User: The target is the IrrE N-terminal-like domain-containing protein from Bacillaceae.

Target sequence: MAYSTRLEDYIFSLYQSIHIYEPEHLNMELIASRLGVDVEYINGASKTIHMSENPLILINRHLTPEAQWQDFGQELGHLLRHCGNQMCLPLPFIELQEWQANNFALHFCIPTFMMEQLDFPWRKQEVIYLLARTFTVEFSFAARRLERWLQQRESLYFWQAVTEAQEHYL

Starting minibinder sequence: EGELRATVTPADPDDPDAHRVTLYSERTGKTLTPDVRAPPSLFQPAGQSADDVIDILSELQRR

Modelled complex:
């Protein structure tokens, strides 16, 4: 892989620090436990409560497992942005747009380094289905992740072509 | 189901705004105890659900 974003690098480092490398090991309560985050279930909307010891992520108990996992990613993104170097690896510079909770959730729940290990079928809808099943997320969430991933790869290919052209003329 | 319970008690006899909030998880047996400063009128000694206490805590942290 020639290029990754700073958020993608951060997420890889985060999973590396808790020894999770395969989609089969993605588990909300396991991840929270290894990060020192408490998880509990409530009747209302998912949210985070800051405490002196372990922060608390509260998950709406009425959601599907897929939506709960996605909410966990969103709340964790909020939490990590505020905690910085108190809970996890030192934060590199990451642009504010990359830290938006919905973008963090997309990359956290469907990490690039895990996506790259999959054999994608050639039809886009089948890739969405594969991602949704593999990462236990809703189809719309998987579709959004795939669109971001395709846009990034298209942009990367363009810059590689420009760089190669310049080197050729030198 | 009521798997998360809340109790609110005074935390400091010299500070009427100091409260100890205990969130107890029946699911895990874990106790989470944030200390908070808020007027006693925000906390009800009886009938206040864990969801209500959590909403108060969340709002106090929005600053």
């Amino acid at each position: 892989m020639a290029y990754s974003t700073r958020l993608e690098d951060y997420i890889f480092s985060l999973y590396q620090s808790i020894h999770i490398y395969e989609p089969e090991h993605l588990n909300m309560e396991l991840i929270a436990s290894r990060l020192g985050v408490d998880v509990e279930y409530i009747n209302g909307a998912s949210k985070t409560i800051h405490m002196s010891e372990n922060p608390l992520i509260l998950i709406n108990r009425h959601l599907t497992p897929e939506a709960q996992w996605q909410d966990f990613g969103q709340e964790l993104g909020h939490l990590l942005r505020h905690c910085g170097n108190q809970m996890c690896l030192p934060l590199p510079f990451i642009e504010l747009q990359e830290w938006q909770a919905n973008n963090f959730a997309l990359h956290f729940c469907i990490p690039t380094f895990m996506m790259e290990q999959l054999d994608f079928p050639w039809r886009k809808q089948e890739v969405i289905y594969l991602l949704a099943r593999t990462f236990t997320v809703e189809f719309s969430f998987a579709a959004r992740r795939l669109e971001r991933w395709l846009q990034q790869r298209e942009s990367l290919y363009f810059w590689q072509a420009v760089t190669e052209a310049q080197e050729h003329y030198l | 189901e009521g798997e998360l319970r809340a109790t609110v008690t005074p935390a400091d006899p010299d500070d009427p705004d100091a409260h100890r909030v205990t969130l107890y998880s029946e699911r895990t047996g874990k106790t989470l105890t944030p200390d908070v400063r808020a007027p006693p009128s925000l906390f009800q000694p009886a009938g206040q659900s864990a969801d209500d206490v959590i909403d108060i805590l969340s709002e106090l942290q929005r600053r």

Model: The target and binder complexes are modeled, so every structure and binding outcome here is a prediction rather than a measurement.

User: Describe how the R27M mutant binds the target compared with the starting binder, our template.

Model: R27M is predicted to bind more weakly, so the template stays. Arg27, in a binder loop, forms salt bridges with the target's Glu29 and Glu40, hydrogen-bonds to its Val39 backbone and rests against its Tyr41. Methionine is uncharged, has no side-chain hydrogen-bond donor and finds no lasting contact. That loss probably outweighs a new contact between binder Ile54 and target Lys47.

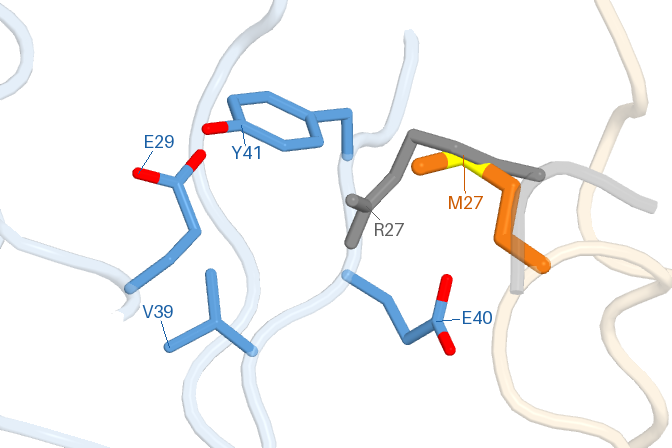
R27M, with the old side chain in gray, the new one in orange, and target Glu29, Val39, Glu40 and Tyr41 in blue. Here and below, any dashes link polar atoms that lie close in one sampled model; the description keeps to bonds found in a majority of the models.

User: Does R27Y confer improved recognition of the target?

Model: No, predicted recognition worsens sharply, and Arg27 stays. The mutant cannot be placed reliably on the target, so there are no tyrosine contacts to interpret. Like methionine, tyrosine lacks the positive charge that suits the target's Glu29 and Glu40, which may explain why both swaps fare badly.

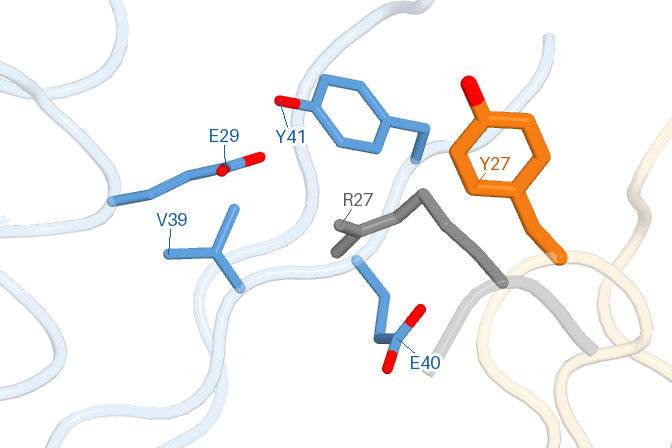
R27Y beside target Glu29, Val39, Glu40 and Tyr41.

User: Would Q61V make the binder better?

Model: Probably not; the prediction looks worse, and the swap is dropped. Gln61, on the binder's helix, lies against target His50 and hydrogen-bonds to its backbone. Valine still touches His50, and both it and binder Val36 gain contact with target Met51, but the hydrogen bond is gone. The added nonpolar contact apparently cannot replace it.

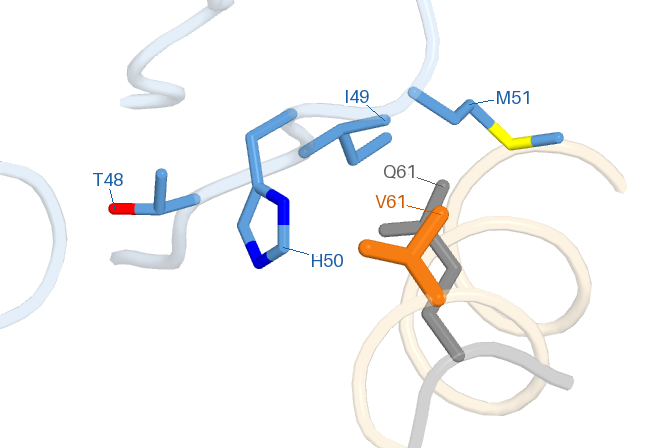
Q61V with target Thr48, Ile49, His50 and Met51.

User: Which better describes the L32F mutant: a stronger binder than the template, or a weaker one?

Model: A stronger binder, by prediction, and it becomes the template. Leu32, on the binder's third strand, contacts only target Leu56. Phenylalanine keeps that contact and also reaches the target's Asp38, Glu40 and Met51. Elsewhere, binder Ser25 settles against target Glu40, and binder Ile54 against target Lys47. The broad ring probably helps by covering surface that leucine leaves open.

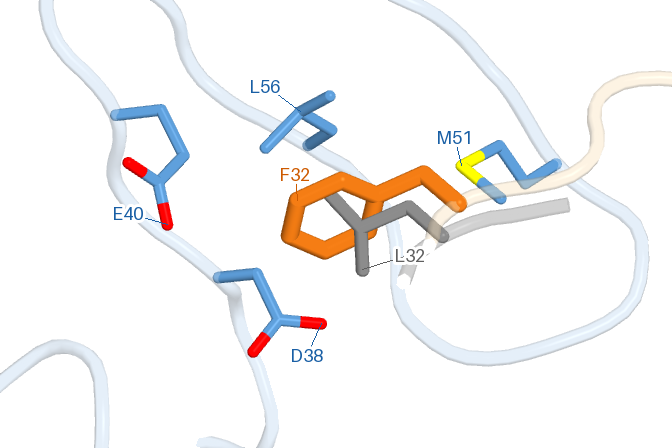
L32F among target Asp38, Glu40, Met51 and Leu56.

User: What is your verdict on S58A: a help, a hindrance, or neither for binding?

Model: Neither, really, in the prediction, so Ser58 stays. This position on the binder's helix only grazes the target's Lys47 and Ile49, whether it holds serine or alanine. The hydroxyl seems to contribute little to the interface.

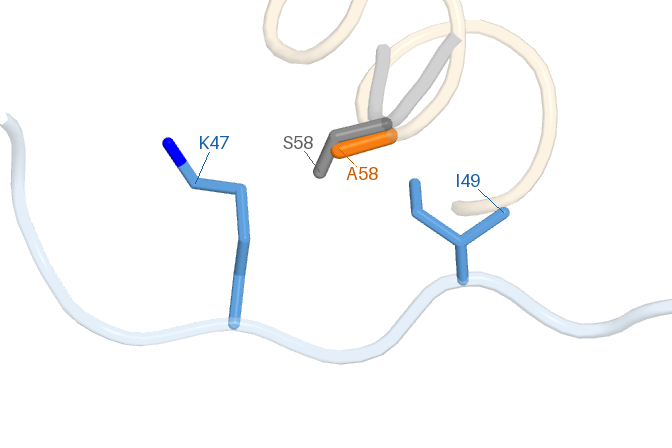
S58A near target Lys47 and Ile49.

User: How does the L57I mutant bind compared with the template?

Model: It is predicted to bind more tightly, so the template now carries L32F/L57I. Before the swap, Leu57 on the binder's helix only brushes target Ile49. Isoleucine sits properly against it, and binder Ile54 now meets it too. Binder Asp51 also trades a hydrogen bond with target Asn43 for one with the backbone of target Gly44. Isoleucine is the same size as leucine but branches nearer the backbone, so the gain likely comes from shape.

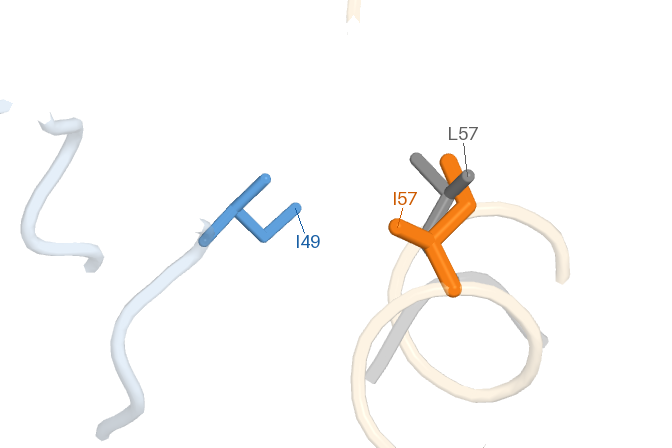
L57I next to target Ile49.

User: Does P34A improve recognition of the target?

Model: Yes, predicted recognition improves, making L32F/P34A/L57I the template. Pro34, on the binder's third strand, touches the target's Ile49 and Met51, while alanine keeps only Met51. However, the backbone of neighboring binder Thr33 now hydrogen-bonds with target Ser52, including a backbone-to-backbone link. Binder Leu23 also gains contact with target Met51, though binder Ser25 stops pressing against target Glu40. Removing proline's rigid ring plausibly frees the strand to pair with the target's loop.

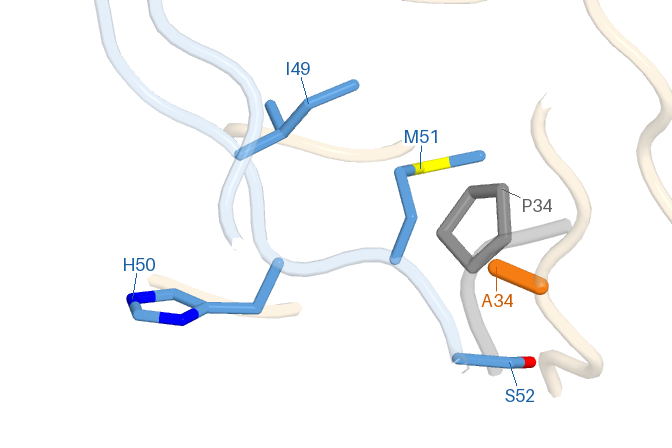
P34A alongside target Ile49, His50, Met51 and Ser52.

User: Would D55E make the binder better?

Model: Probably not; predicted binding looks unchanged, and Asp55 stays. Either acid at this binder helix position forms a salt bridge with target Lys47, although in the mutant binder Ile54 loses touch with that lysine. The flexible lysine seems able to accommodate either length.

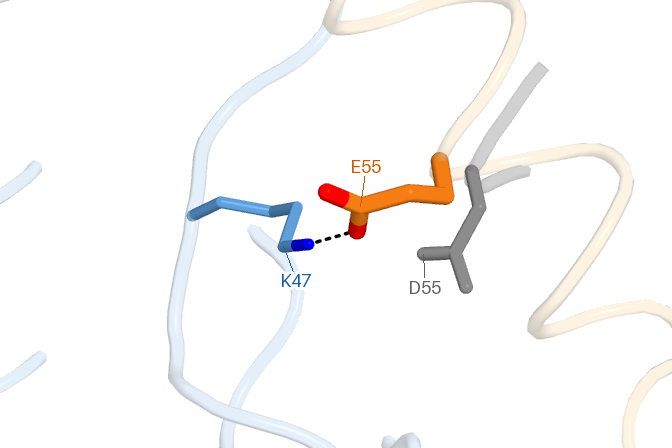
D55E with target Lys47.

User: Is the L23Y mutant a stronger binder than the template, or a weaker one?

Model: A much weaker one, according to the prediction, so Leu23 is kept. On the binder's second strand, leucine rests against target Met51. Tyrosine touches both Met51 and target Ile49, while binder Asp51 loses its hydrogen bond to the target's Gly44 backbone. These contacts do not fully explain so large a drop. The rigid ring and its polar hydroxyl may fit poorly into this nonpolar patch.

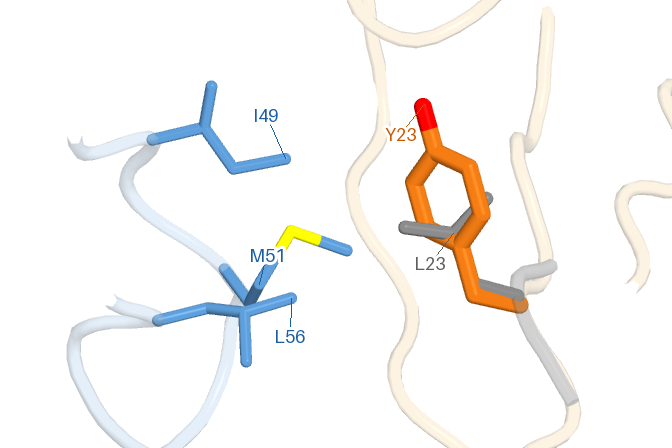
L23Y with target Ile49, Met51 and Leu56.

User: Your verdict on K30I: a help, a hindrance, or neither?

Model: Neither, as computed, and the template keeps Lys30. This lysine on the binder's third strand forms a salt bridge with target Asp38, whereas isoleucine makes no stable contact. The hydrogen bond from binder Thr28 to target Glu40 also disappears. Those interactions seem dispensable, a reminder that a modeled salt bridge need not contribute much.

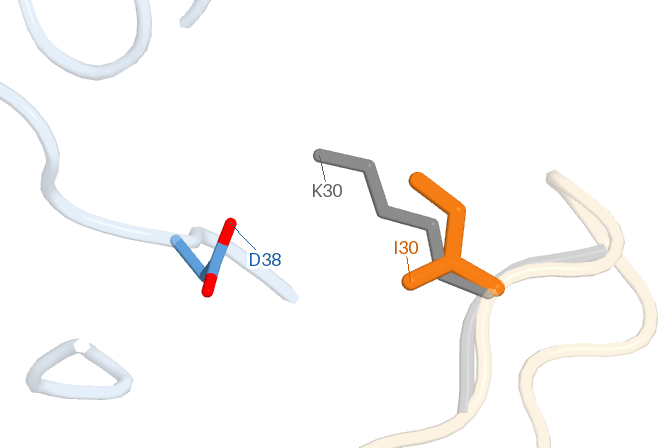
K30I beside target Asp38.

User: Describe how the L23M mutant binds compared with the template.

Model: It is expected to bind about as the template does, so the swap is not carried forward. Methionine preserves the contact that binder Leu23 makes with target Met51. Taken with the tyrosine mutant, this suggests that the strand position accepts a nonpolar side chain of roughly leucine's bulk.

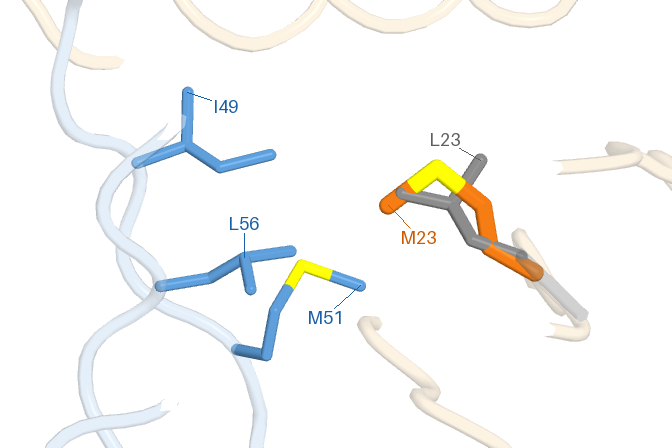
L23M near target Ile49, Met51 and Leu56.

User: Does I54P confer improved recognition of the target?

Model: No, modeled recognition worsens, and Ile54 stays. From the binder's helix, isoleucine lies against the target's Lys47, Ile49 and Leu58, but proline reaches only Leu58. Binder Asp51 also loses its hydrogen bonds to the backbone of target Asn43 and Gly44. Proline is smaller and has no backbone amide hydrogen, so it probably both thins the packing and disturbs the helix.

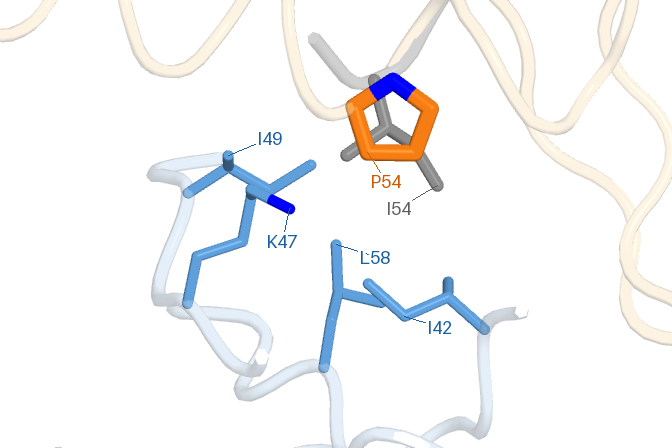
I54P among target Ile42, Lys47, Ile49 and Leu58.

User: Would F32W make the binder better?

Model: Probably not; the prediction is about level, so Phe32 remains. On the binder's third strand, tryptophan keeps phenylalanine's contacts with the target's Asp38, Glu40, Met51 and Leu56. It adds a hydrogen bond to that aspartate and a contact with target Glu53, without evident benefit. Phenylalanine may already cover the useful surface.

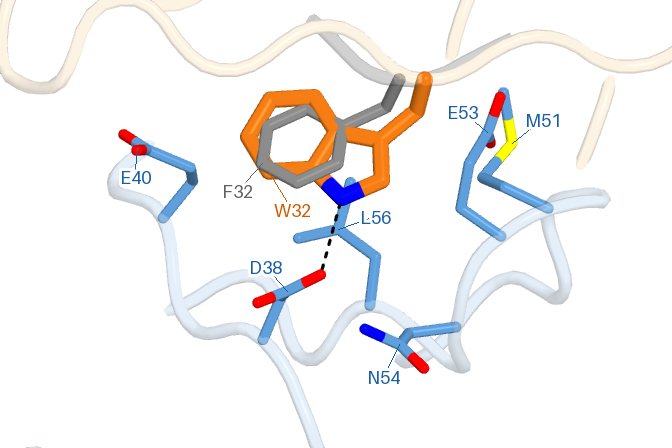
F32W with target Asp38, Glu40, Met51, Glu53, Asn54 and Leu56.

User: On the current template, is the S58A mutant a stronger binder or a weaker one?

Model: Neither; it is predicted to bind about equivalently, and Ser58 again stays. Even with isoleucine next door on the binder's helix, serine and alanine both merely skim the target's Lys47 and Ile49.

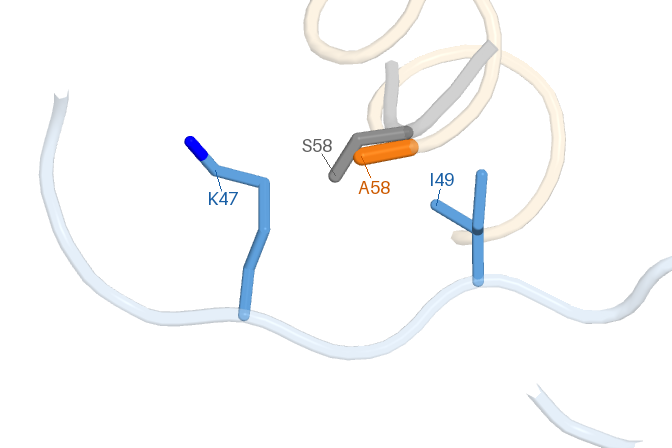
S58A beside target Lys47 and Ile49.

User: Is E1D a help, a hindrance, or neither for binding?

Model: Neither, going by the prediction, so the template is unchanged. Glu1, in the loop at the binder's N-terminus, hardly reaches target Arg61, and the shorter aspartate holds no contact. There appears to be little to lose here.

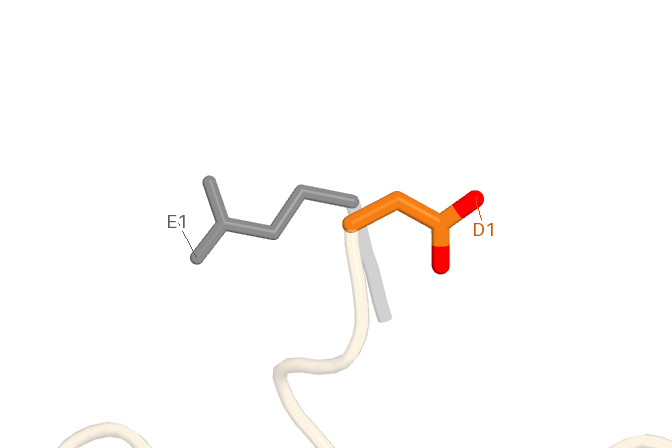
E1D, with no target residue close enough to be drawn.

User: Describe how the Q61L mutant binds compared with the template.

Model: It is predicted to bind more weakly, so Gln61 stays on the binder's helix. Leucine loses the hydrogen bond to the target's His50 backbone and only brushes its Ile49 and His50. Binder Ser58 gains contact with target Ile49, but binder Asp51 loses its bond to target Gly44, and binder Ile54 parts from target Lys47. As with valine, the missing side-chain amide is a likely cause.

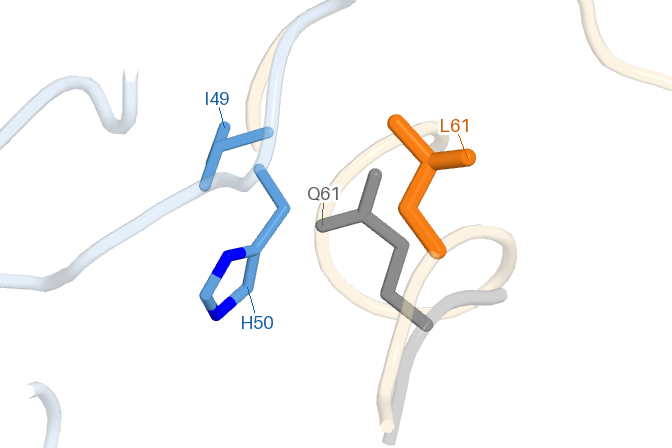
Q61L with target Ile49 and His50.

User: Which design is best overall, and what does this target want from a binder?

Model: The best is L32F/P34A/L57I, predicted to bind far better than the starting design, with a confidently modeled interface.

Final sequence: EGELRATVTPADPDDPDAHRVTLYSERTGKTFTADVRAPPSLFQPAGQSADDVIDIISELQRR

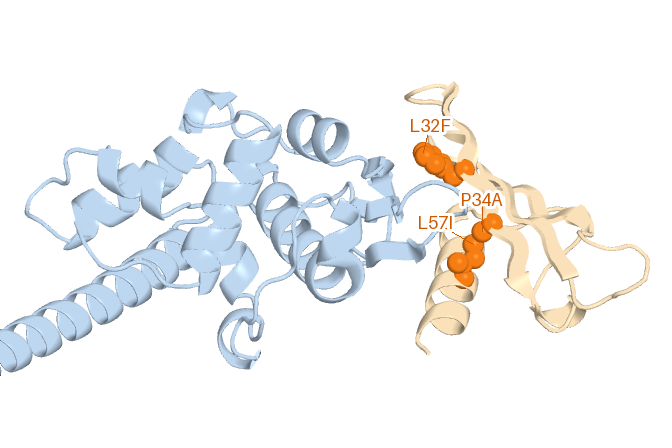
The whole final complex, with the target in pale blue, the binder in pale orange and the L32F/P34A/L57I side chains as orange spheres.

The predictions favor well-fitted nonpolar cover for the target's Ile49, Met51, Leu56 and Leu58. On the binder, that means an aromatic ring at 32, where phenylalanine suffices, isoleucine at 54 and 57, and leucine or methionine at 23. Alanine is preferred to proline at 34, apparently because it lets the backbone of binder Thr33 pair with target Ser52.

Among polar contacts, they favor binder Arg27 facing target Glu29 and Glu40, and binder Gln61 bonding to the target's His50 backbone. Binder Asp51 engages target Asn43 and Gly44, though no swap tests it directly, and either acid at binder position 55 pairs with target Lys47. The swaps tried at binder positions 1, 30 and 58 matter little.

The predictions argue against methionine or tyrosine in place of the binder's Arg27, valine or leucine in place of its Gln61, tyrosine at 23, and proline in its helix at 54.